Q: The target is an endonuclease from Paracoccaceae, and the binder is a nanobody of 112 residues.

Target sequence: MTGLAAEDSVARHYARKGRVIEARRWRGPGGEIDMILREGARLVFVEVKASRSFDAAICRLTRRQIDRICRSAEAYCGAAPDGLLTEMRFDLALVDARGAVRVIENAFDAG

Starting nanobody: EVQLVESGGGLVQAGGSLRLSCVASGITFSLYIMAWYRQPPGNERDWVATIFKSGAEYADSVKGRFTVSRDNAKNTLYLQMNSLEPEDTATYYCWDITDDIWGQGTLVTVSS

Folding the sequences together gives this model.
Amino acid sequence: MTGLAAEDSVARHYARKGRVIEARRWRGPGGEIDMILREGARLVFVEVKASRSFDAAICRLTRRQIDRICRSAEAYCGAAPDGLLTEMRFDLALVDARGAVRVIENAFDAG
Amino acid sequence: EVQLVESGGGLVQAGGSLRLSCVASGITFSLYIMAWYRQPPGNERDWVATIFKSGAEYADSVKGRFTVSRDNAKNTLYLQMNSLEPEDTATYYCWDITDDIWGQGTLVTVSS
Repeated sequence: MTGLAAEDSVARHYARKGRVIEARRWRGPGGEIDMILREGARLVFVEVKASRSFDAAICRLTRRQIDRICRSAEAYCGAAPDGLLTEMRFDLALVDARGAVRVIENAFDAG
Repeated sequence: EVQLVESGGGLVQAGGSLRLSCVASGITFSLYIMAWYRQPPGNERDWVATIFKSGAEYADSVKGRFTVSRDNAKNTLYLQMNSLEPEDTATYYCWDITDDIWGQGTLVTVSS
């Protein structure tokens, strides 16, 4: 159950930092978004990648997955108060075998 | 189709510096996540560094000595290597992680 354990590690990481998690495992037209944070009017879409090490986790991100995430993020924003004008950021949360979390903020763009 | 070409490798003495370049051609919107890997003679490829839209991550063995950067106007990824050690001898590859495209590599030899 690496995916659930990794997501829980990331959620705990954000909770310790006082970040507001608005949704988890949100299903959109491009598929599931692992985590969505609220920062005022800005939404942060988080992809969680877990592996034996941070470098192995980085290598699991693919172009197809970026496109999928962006499609679902646009749908999520369409329901938000500012609609498609909502400020979006895409972060990558890496989890190693020990459950350590490293977050790379603003890791990629909506294509 | 994206193609990546590394250059800047060569023979350098320990303690020296070298800057590698990776020029991308056929670029579209997909080059936000790029990486450097190296393959020492007779060994597997090792991760060196990854650059994201904002920020970079480094392997512990090169942190503080190597700096990755990019010039989006020139479609070029750089690796500045300082304080080189014989253990840094390898063929260095650039990699477009999101498109899974590898360059052909450039050889760096560090002599003592």

Where on the target does it sit?

A: The site combines helical residues, including Asp55, Ile58, Cys59, Arg63 and Ile66, with strand residues such as Leu92, Arg102 and Ile104 and a loop carrying Asn106 through Asp109. Numbering is sequential along each chain, with no antibody scheme applied. All structures and binding outcomes here are computed predictions, not measurements.

Q: The starting nanobody is the first template, meaning the best design so far, on which each round builds. Round one is Thr50Ile in CDR2, where the threonine rests against target Ile58. What happens?

A: The variant is predicted to bind worse, and it has no reliable placement on the target. Isoleucine looks like a natural partner for another isoleucine, but its extra bulk or its lack of a hydroxyl may be unwelcome here. Thr50 stays.

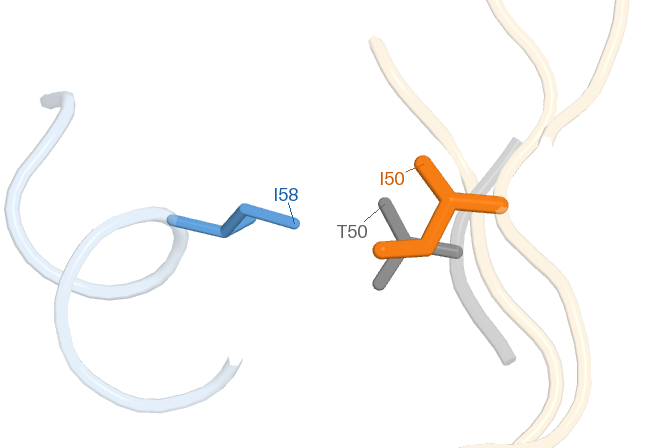
Thr50Ile beside target Ile58, with the old side chain in gray, the new one in orange and the target in blue. Dashes in these pictures mark polar contacts in a single prediction; some don't hold up in repeat predictions, and the text doesn't count them.

Q: Round two is Thr50Val, at the same contact with target Ile58. How does it fare?

A: This too is expected to be a weaker binder, with an uncertain pose, and is dropped. Valine is nearly the size and shape of threonine, so bulk alone is unlikely to explain both results. The hydroxyl may matter, though no target partner for it is evident.

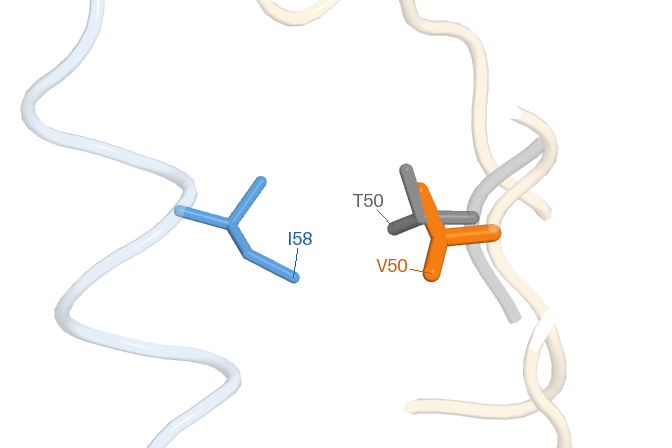
Thr50Val beside target Ile58.

Q: Round three is Ser54Arg in CDR2. The serine lies against target Asn106, and their backbones share a hydrogen bond. What is the result?

A: Predicted binding is worse, so the template stands. The complex is too uncertain to assign new contacts. A long, positive side chain may be hard to accommodate where the two backbones come so close.

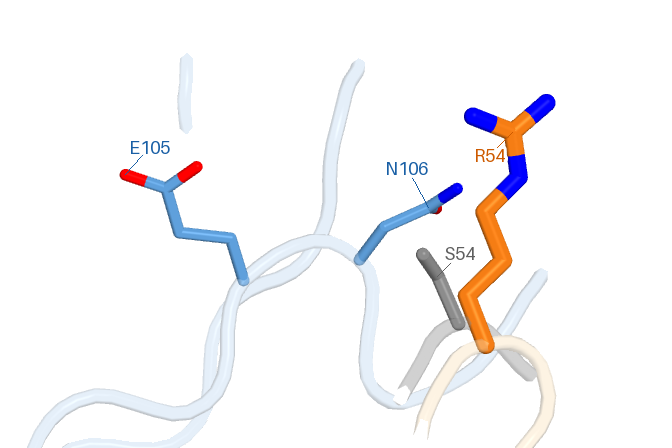
Ser54Arg with target Glu105 and Asn106.

Q: Round four is Lys53Thr. This CDR2 lysine lies along target Asn106, Phe108 and Asp109, with a hydrogen bond to Asn106, a salt bridge to Asp109 and a backbone pairing with Ala107. And with threonine?

A: The nanobody is predicted to bind worse, and Lys53 is retained. No dependable pose emerges, but a short, neutral threonine cannot form the salt bridge and probably covers less of the target loop.

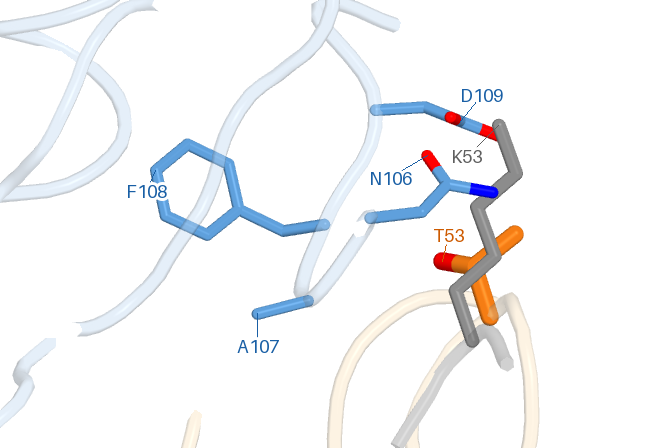
Lys53Thr with target Asn106, Ala107, Phe108 and Asp109.

Q: Round five, Ser54Pro, returns to the serine whose backbone pairs with target Asn106. What follows?

A: A weaker binder is expected, and the change is set aside. Its position on the target is unresolved. Proline has no backbone amide hydrogen and restricts the shape of a loop, either of which could disturb that pairing.

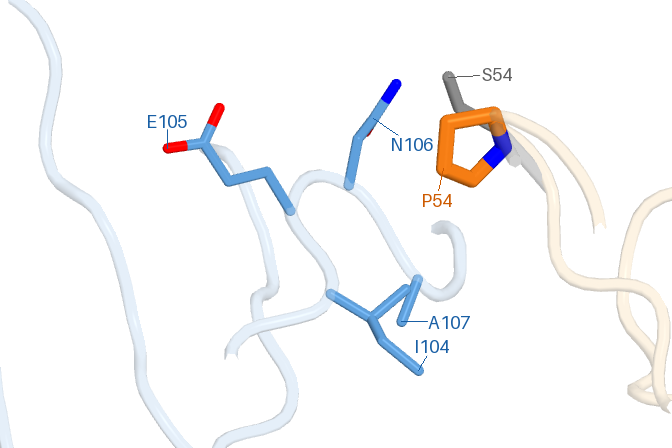
Ser54Pro with target Ile104, Glu105, Asn106 and Ala107.

Q: Round six is Phe52Met, in CDR2. The ring nestles among target Ile58, Leu92, Ile104 and Ala107. How does methionine compare?

A: It is predicted to bind worse, so Phe52 remains. With no trustworthy pose, the reason is an inference: a slim, flexible side chain may fill this hydrophobic patch less well than a broad, rigid ring.

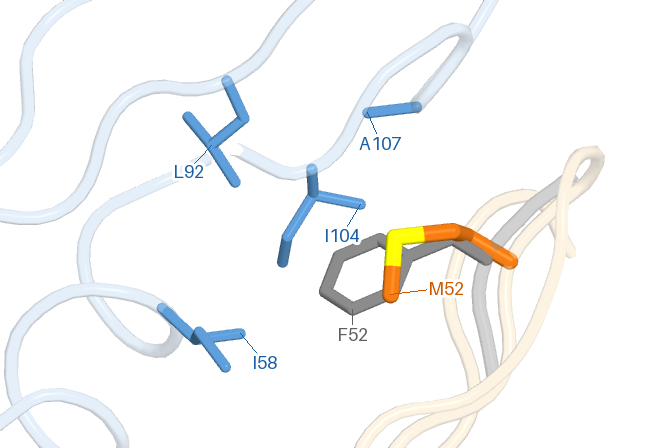
Phe52Met among target Ile58, Leu92, Ile104 and Ala107.

Q: And round seven, Phe52Ile, replacing the same ring on the same patch?

A: Again the prediction is for weaker binding, without a settled pose, and the template is unchanged. Both replacements are hydrophobic, which suggests that the patch also needs the ring's size or flat shape.

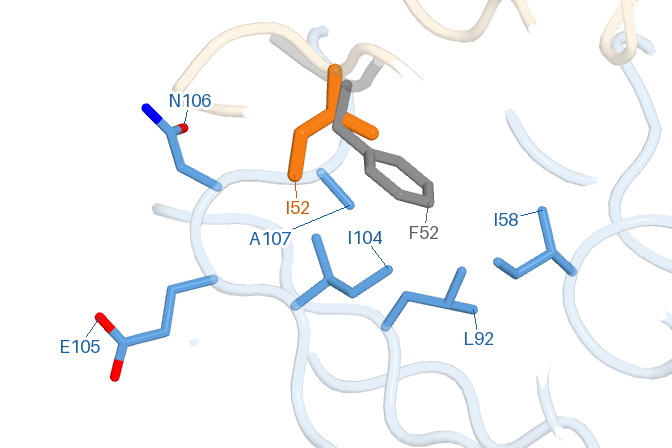
Phe52Ile with target Ile58, Leu92 and Ile104 through Ala107.

Q: Round eight makes two changes in CDR1, Ser30Lys and Tyr32Leu. Neither original residue touches the target consistently. What do they do?

A: Together they give a design predicted to bind better, which becomes the template. Leu32 now leans on target Arg63, while Lys30 has no consistent contact in this model. Elsewhere, binder Asp99 adds packing against Arg63, and binder Phe52 loses touch with target Leu92. Leucine may suit the hydrocarbon part of the arginine side chain, but neither change can be credited alone.

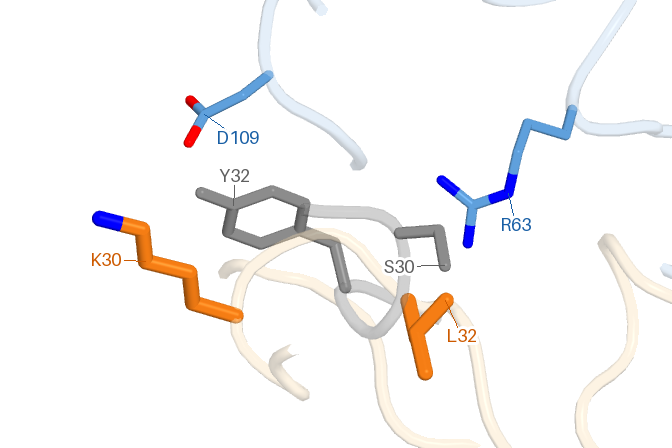
Ser30Lys and Tyr32Leu with target Arg63 and Asp109.

Q: Round nine is Ala56Thr, at a CDR2 alanine with no regular target contact. Does it matter?

A: Predicted binding is about the same, so Ala56 is kept. Threonine finds no partner either, which probably explains the indifference. Binder Thr50 shows its starting contact with target Ile58 again, with no evident benefit.

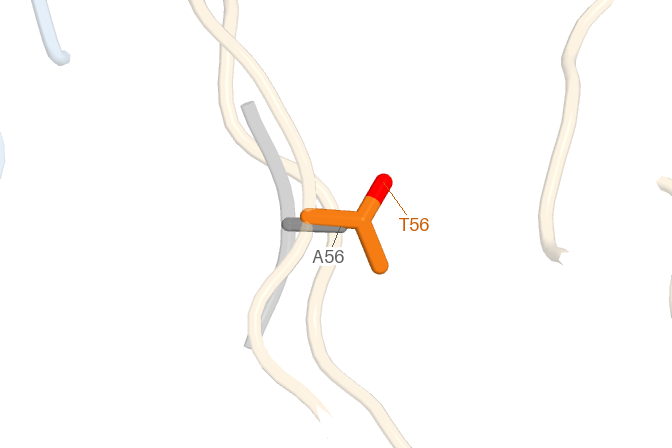
Ala56Thr, with no target residue near enough to be drawn.

Q: Round ten is Ser54Asp, again at the serine that touches target Asn106 and pairs with its backbone. How does it come out?

A: It is expected to be a far stronger binder and is carried forward. Asp54 preserves both contacts and adds another hydrogen bond to Asn106. Binder Lys53 gives up its own hydrogen bond to that residue, and binder Phe29 comes against target Arg63. A short carboxylate is a good acceptor for an asparagine amide. Alongside the arginine and proline results on the earlier template, this suggests a position suited to a compact polar residue that leaves the backbone free to pair.

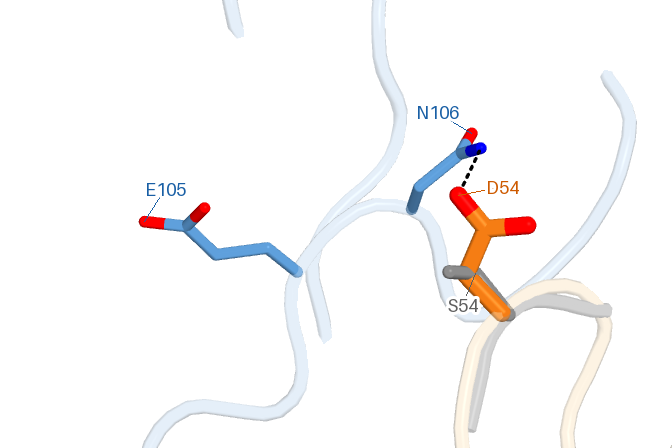
Ser54Asp with target Glu105 and Asn106.

Q: Round eleven is Ile97Val in CDR3, where the isoleucine only grazes target Ile58, Cys59 and Leu61. What is the effect?

A: The design is predicted to bind better, and Val97 joins the template. Valine brushes the same three residues just as lightly, so the contacts do not explain the gain.

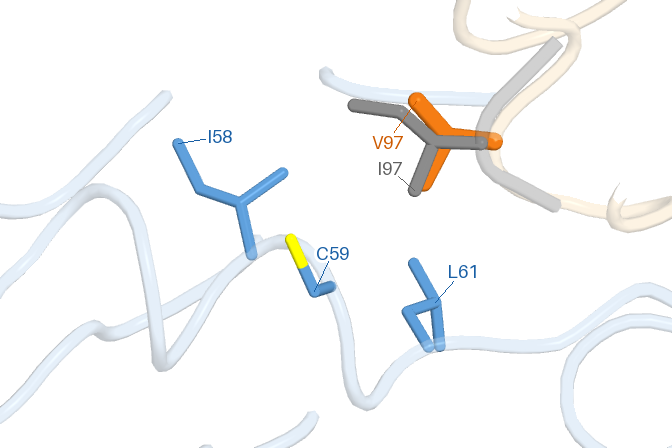
Ile97Val near target Ile58, Cys59 and Leu61.

Q: Round twelve is Trp95Tyr, also in CDR3. The tryptophan sits against target Cys59. What changes?

A: Expected binding is essentially level, and the template keeps Trp95. Tyrosine makes no lasting target contact, but binder Val97 now settles against Cys59, which may compensate.

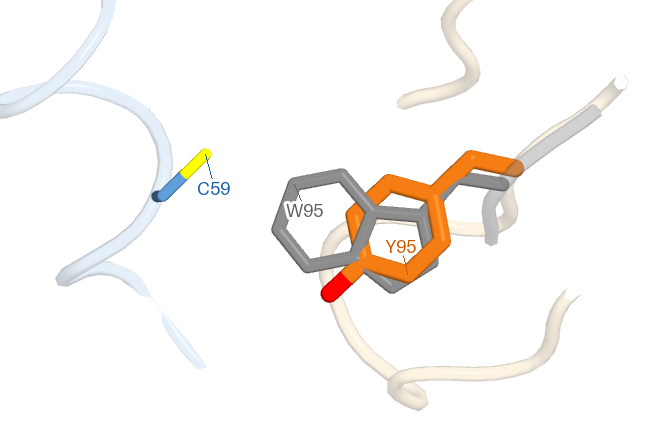
Trp95Tyr beside target Cys59.

Q: Round thirteen is Asp99Glu. This CDR3 aspartate lies against target Arg63 and forms a salt bridge with it. How does glutamate do?

A: It is predicted to bind worse, so Asp99 stays. Glutamate retains both the packing and the salt bridge, leaving no lost contact to blame. Perhaps its additional methylene makes the geometry less comfortable or costs more flexibility on binding.

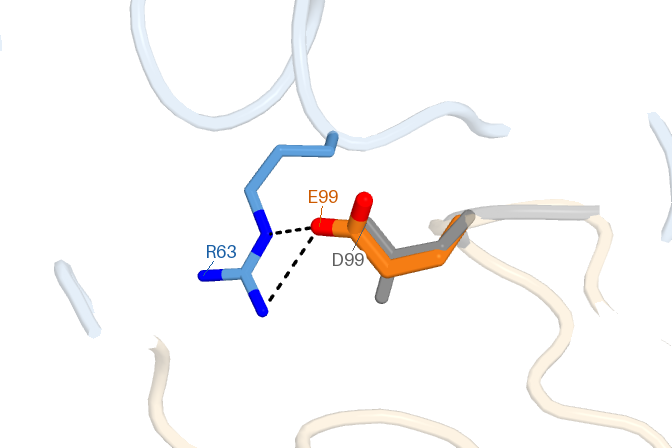
Asp99Glu beside target Arg63.

Q: Round fourteen is Thr50Pro, at the threonine next to target Ile58. What is the prediction?

A: A far weaker binder is expected, with no credible pose, and the change is discarded. Proline may distort the backbone leading into CDR2. Like isoleucine and valine, it also removes the hydroxyl.

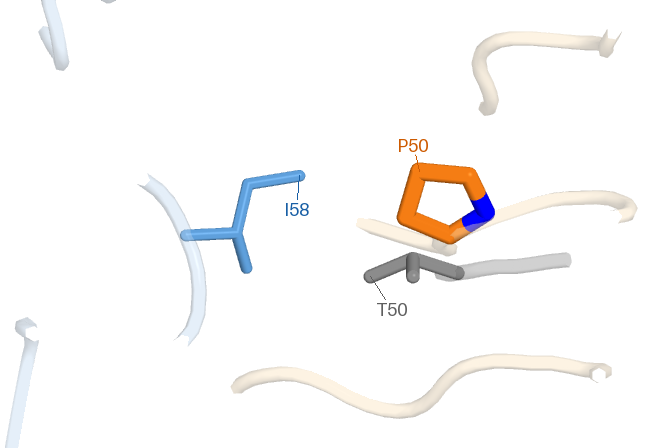
Thr50Pro beside target Ile58.

Q: Round fifteen is Ile33Phe in CDR1. The isoleucine makes only glancing contact with target Ile58, Leu61 and Ala107. What does phenylalanine do?

A: The variant is predicted to bind far worse, and Ile33 remains. The ring does press against target Leu61, Ala107 and Phe108, but binder Leu32 loses its contact with target Arg63. Binder Lys30 also loses two interactions that it makes in the current template, a backbone hydrogen bond to Arg63 and a salt bridge to target Asp109. The larger ring plausibly pushes CDR1 out of place, costing more than it adds.

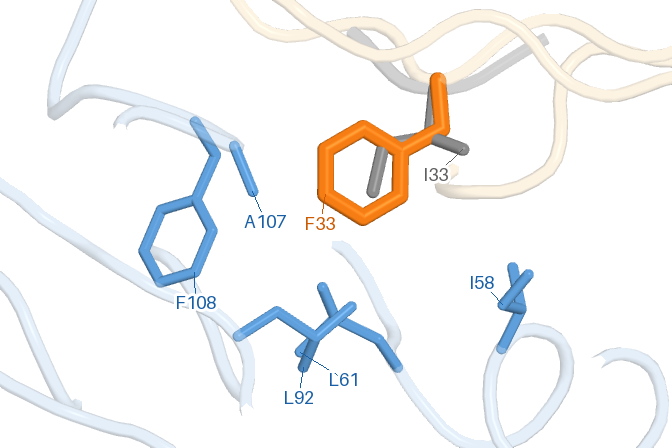
Ile33Phe with target Ile58, Leu61, Leu92, Ala107 and Phe108.

Q: Round sixteen is Glu57Ile in CDR2. The glutamate touches target Arg102 and Ile104 and forms a salt bridge with Arg102. What happens?

A: This one is expected to be a stronger binder and becomes the template. Ile57 gives up the salt bridge and the Ile104 contact, but still touches Arg102 and now reaches target Ile58. Salt bridges near solvent often contribute little once the cost of shedding water is paid, so extending the hydrophobic contact may be worth more.

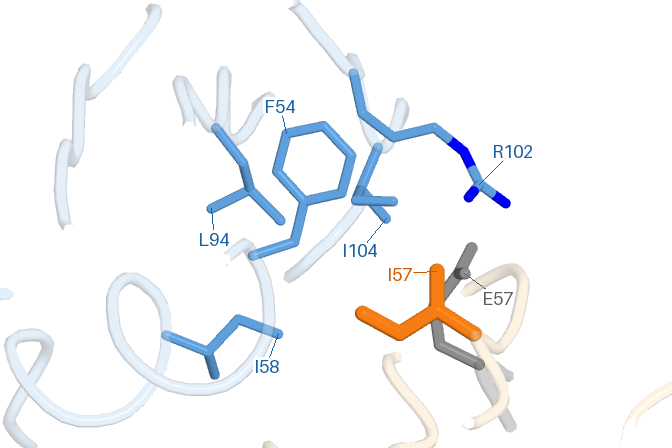
Glu57Ile with target Phe54, Ile58, Leu94, Arg102 and Ile104.

Q: Which design is best overall?

A: The one carrying Ser30Lys, Tyr32Leu, Ser54Asp, Glu57Ile and Ile97Val. It is predicted to bind far better than the starting nanobody, and its interface is modelled with confidence.

Final nanobody: EVQLVESGGGLVQAGGSLRLSCVASGITFKLLIMAWYRQPPGNERDWVATIFKDGAIYADSVKGRFTVSRDNAKNTLYLQMNSLEPEDTATYYCWDVTDDIWGQGTLVTVSS

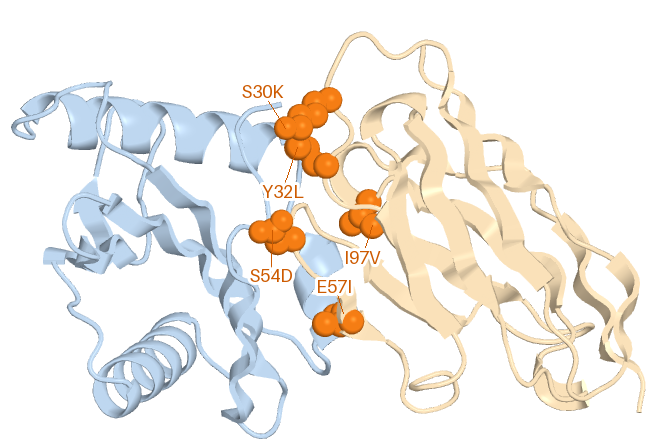
The final complex, with the target in pale blue, the binder in pale orange and the side chains that differ from the start as orange spheres.

Q: What does this target want from a binder?

A: The predictions favor a hold on three areas. On the target's hydrophobic patch of Ile58, Leu92, Ile104 and Ala107, they favor the aromatic ring of binder Phe52, which touches all four in the final model, flanked by Thr50 and a hydrophobic Ile57. Along the target loop, they favor backbone pairing through binder positions 53 and 54, with a long, positive lysine reaching target Asp109 and a short aspartate bonding to target Asn106. Around target Arg63, they favor the short acid of binder Asp99, accompanied by packing from Phe29 and Leu32 and backbone hydrogen bonds involving Thr98 and Lys30. That lysine also forms a salt bridge with target Asp109.

At the margins, they prefer valine to isoleucine at binder position 97 and tolerate threonine at 56 and tyrosine at 95. They argue against proline at 50 or 54, arginine at 54, threonine at 53, aliphatic substitutes for Thr50 or Phe52, a longer acid at 99 and a bulky ring at 33.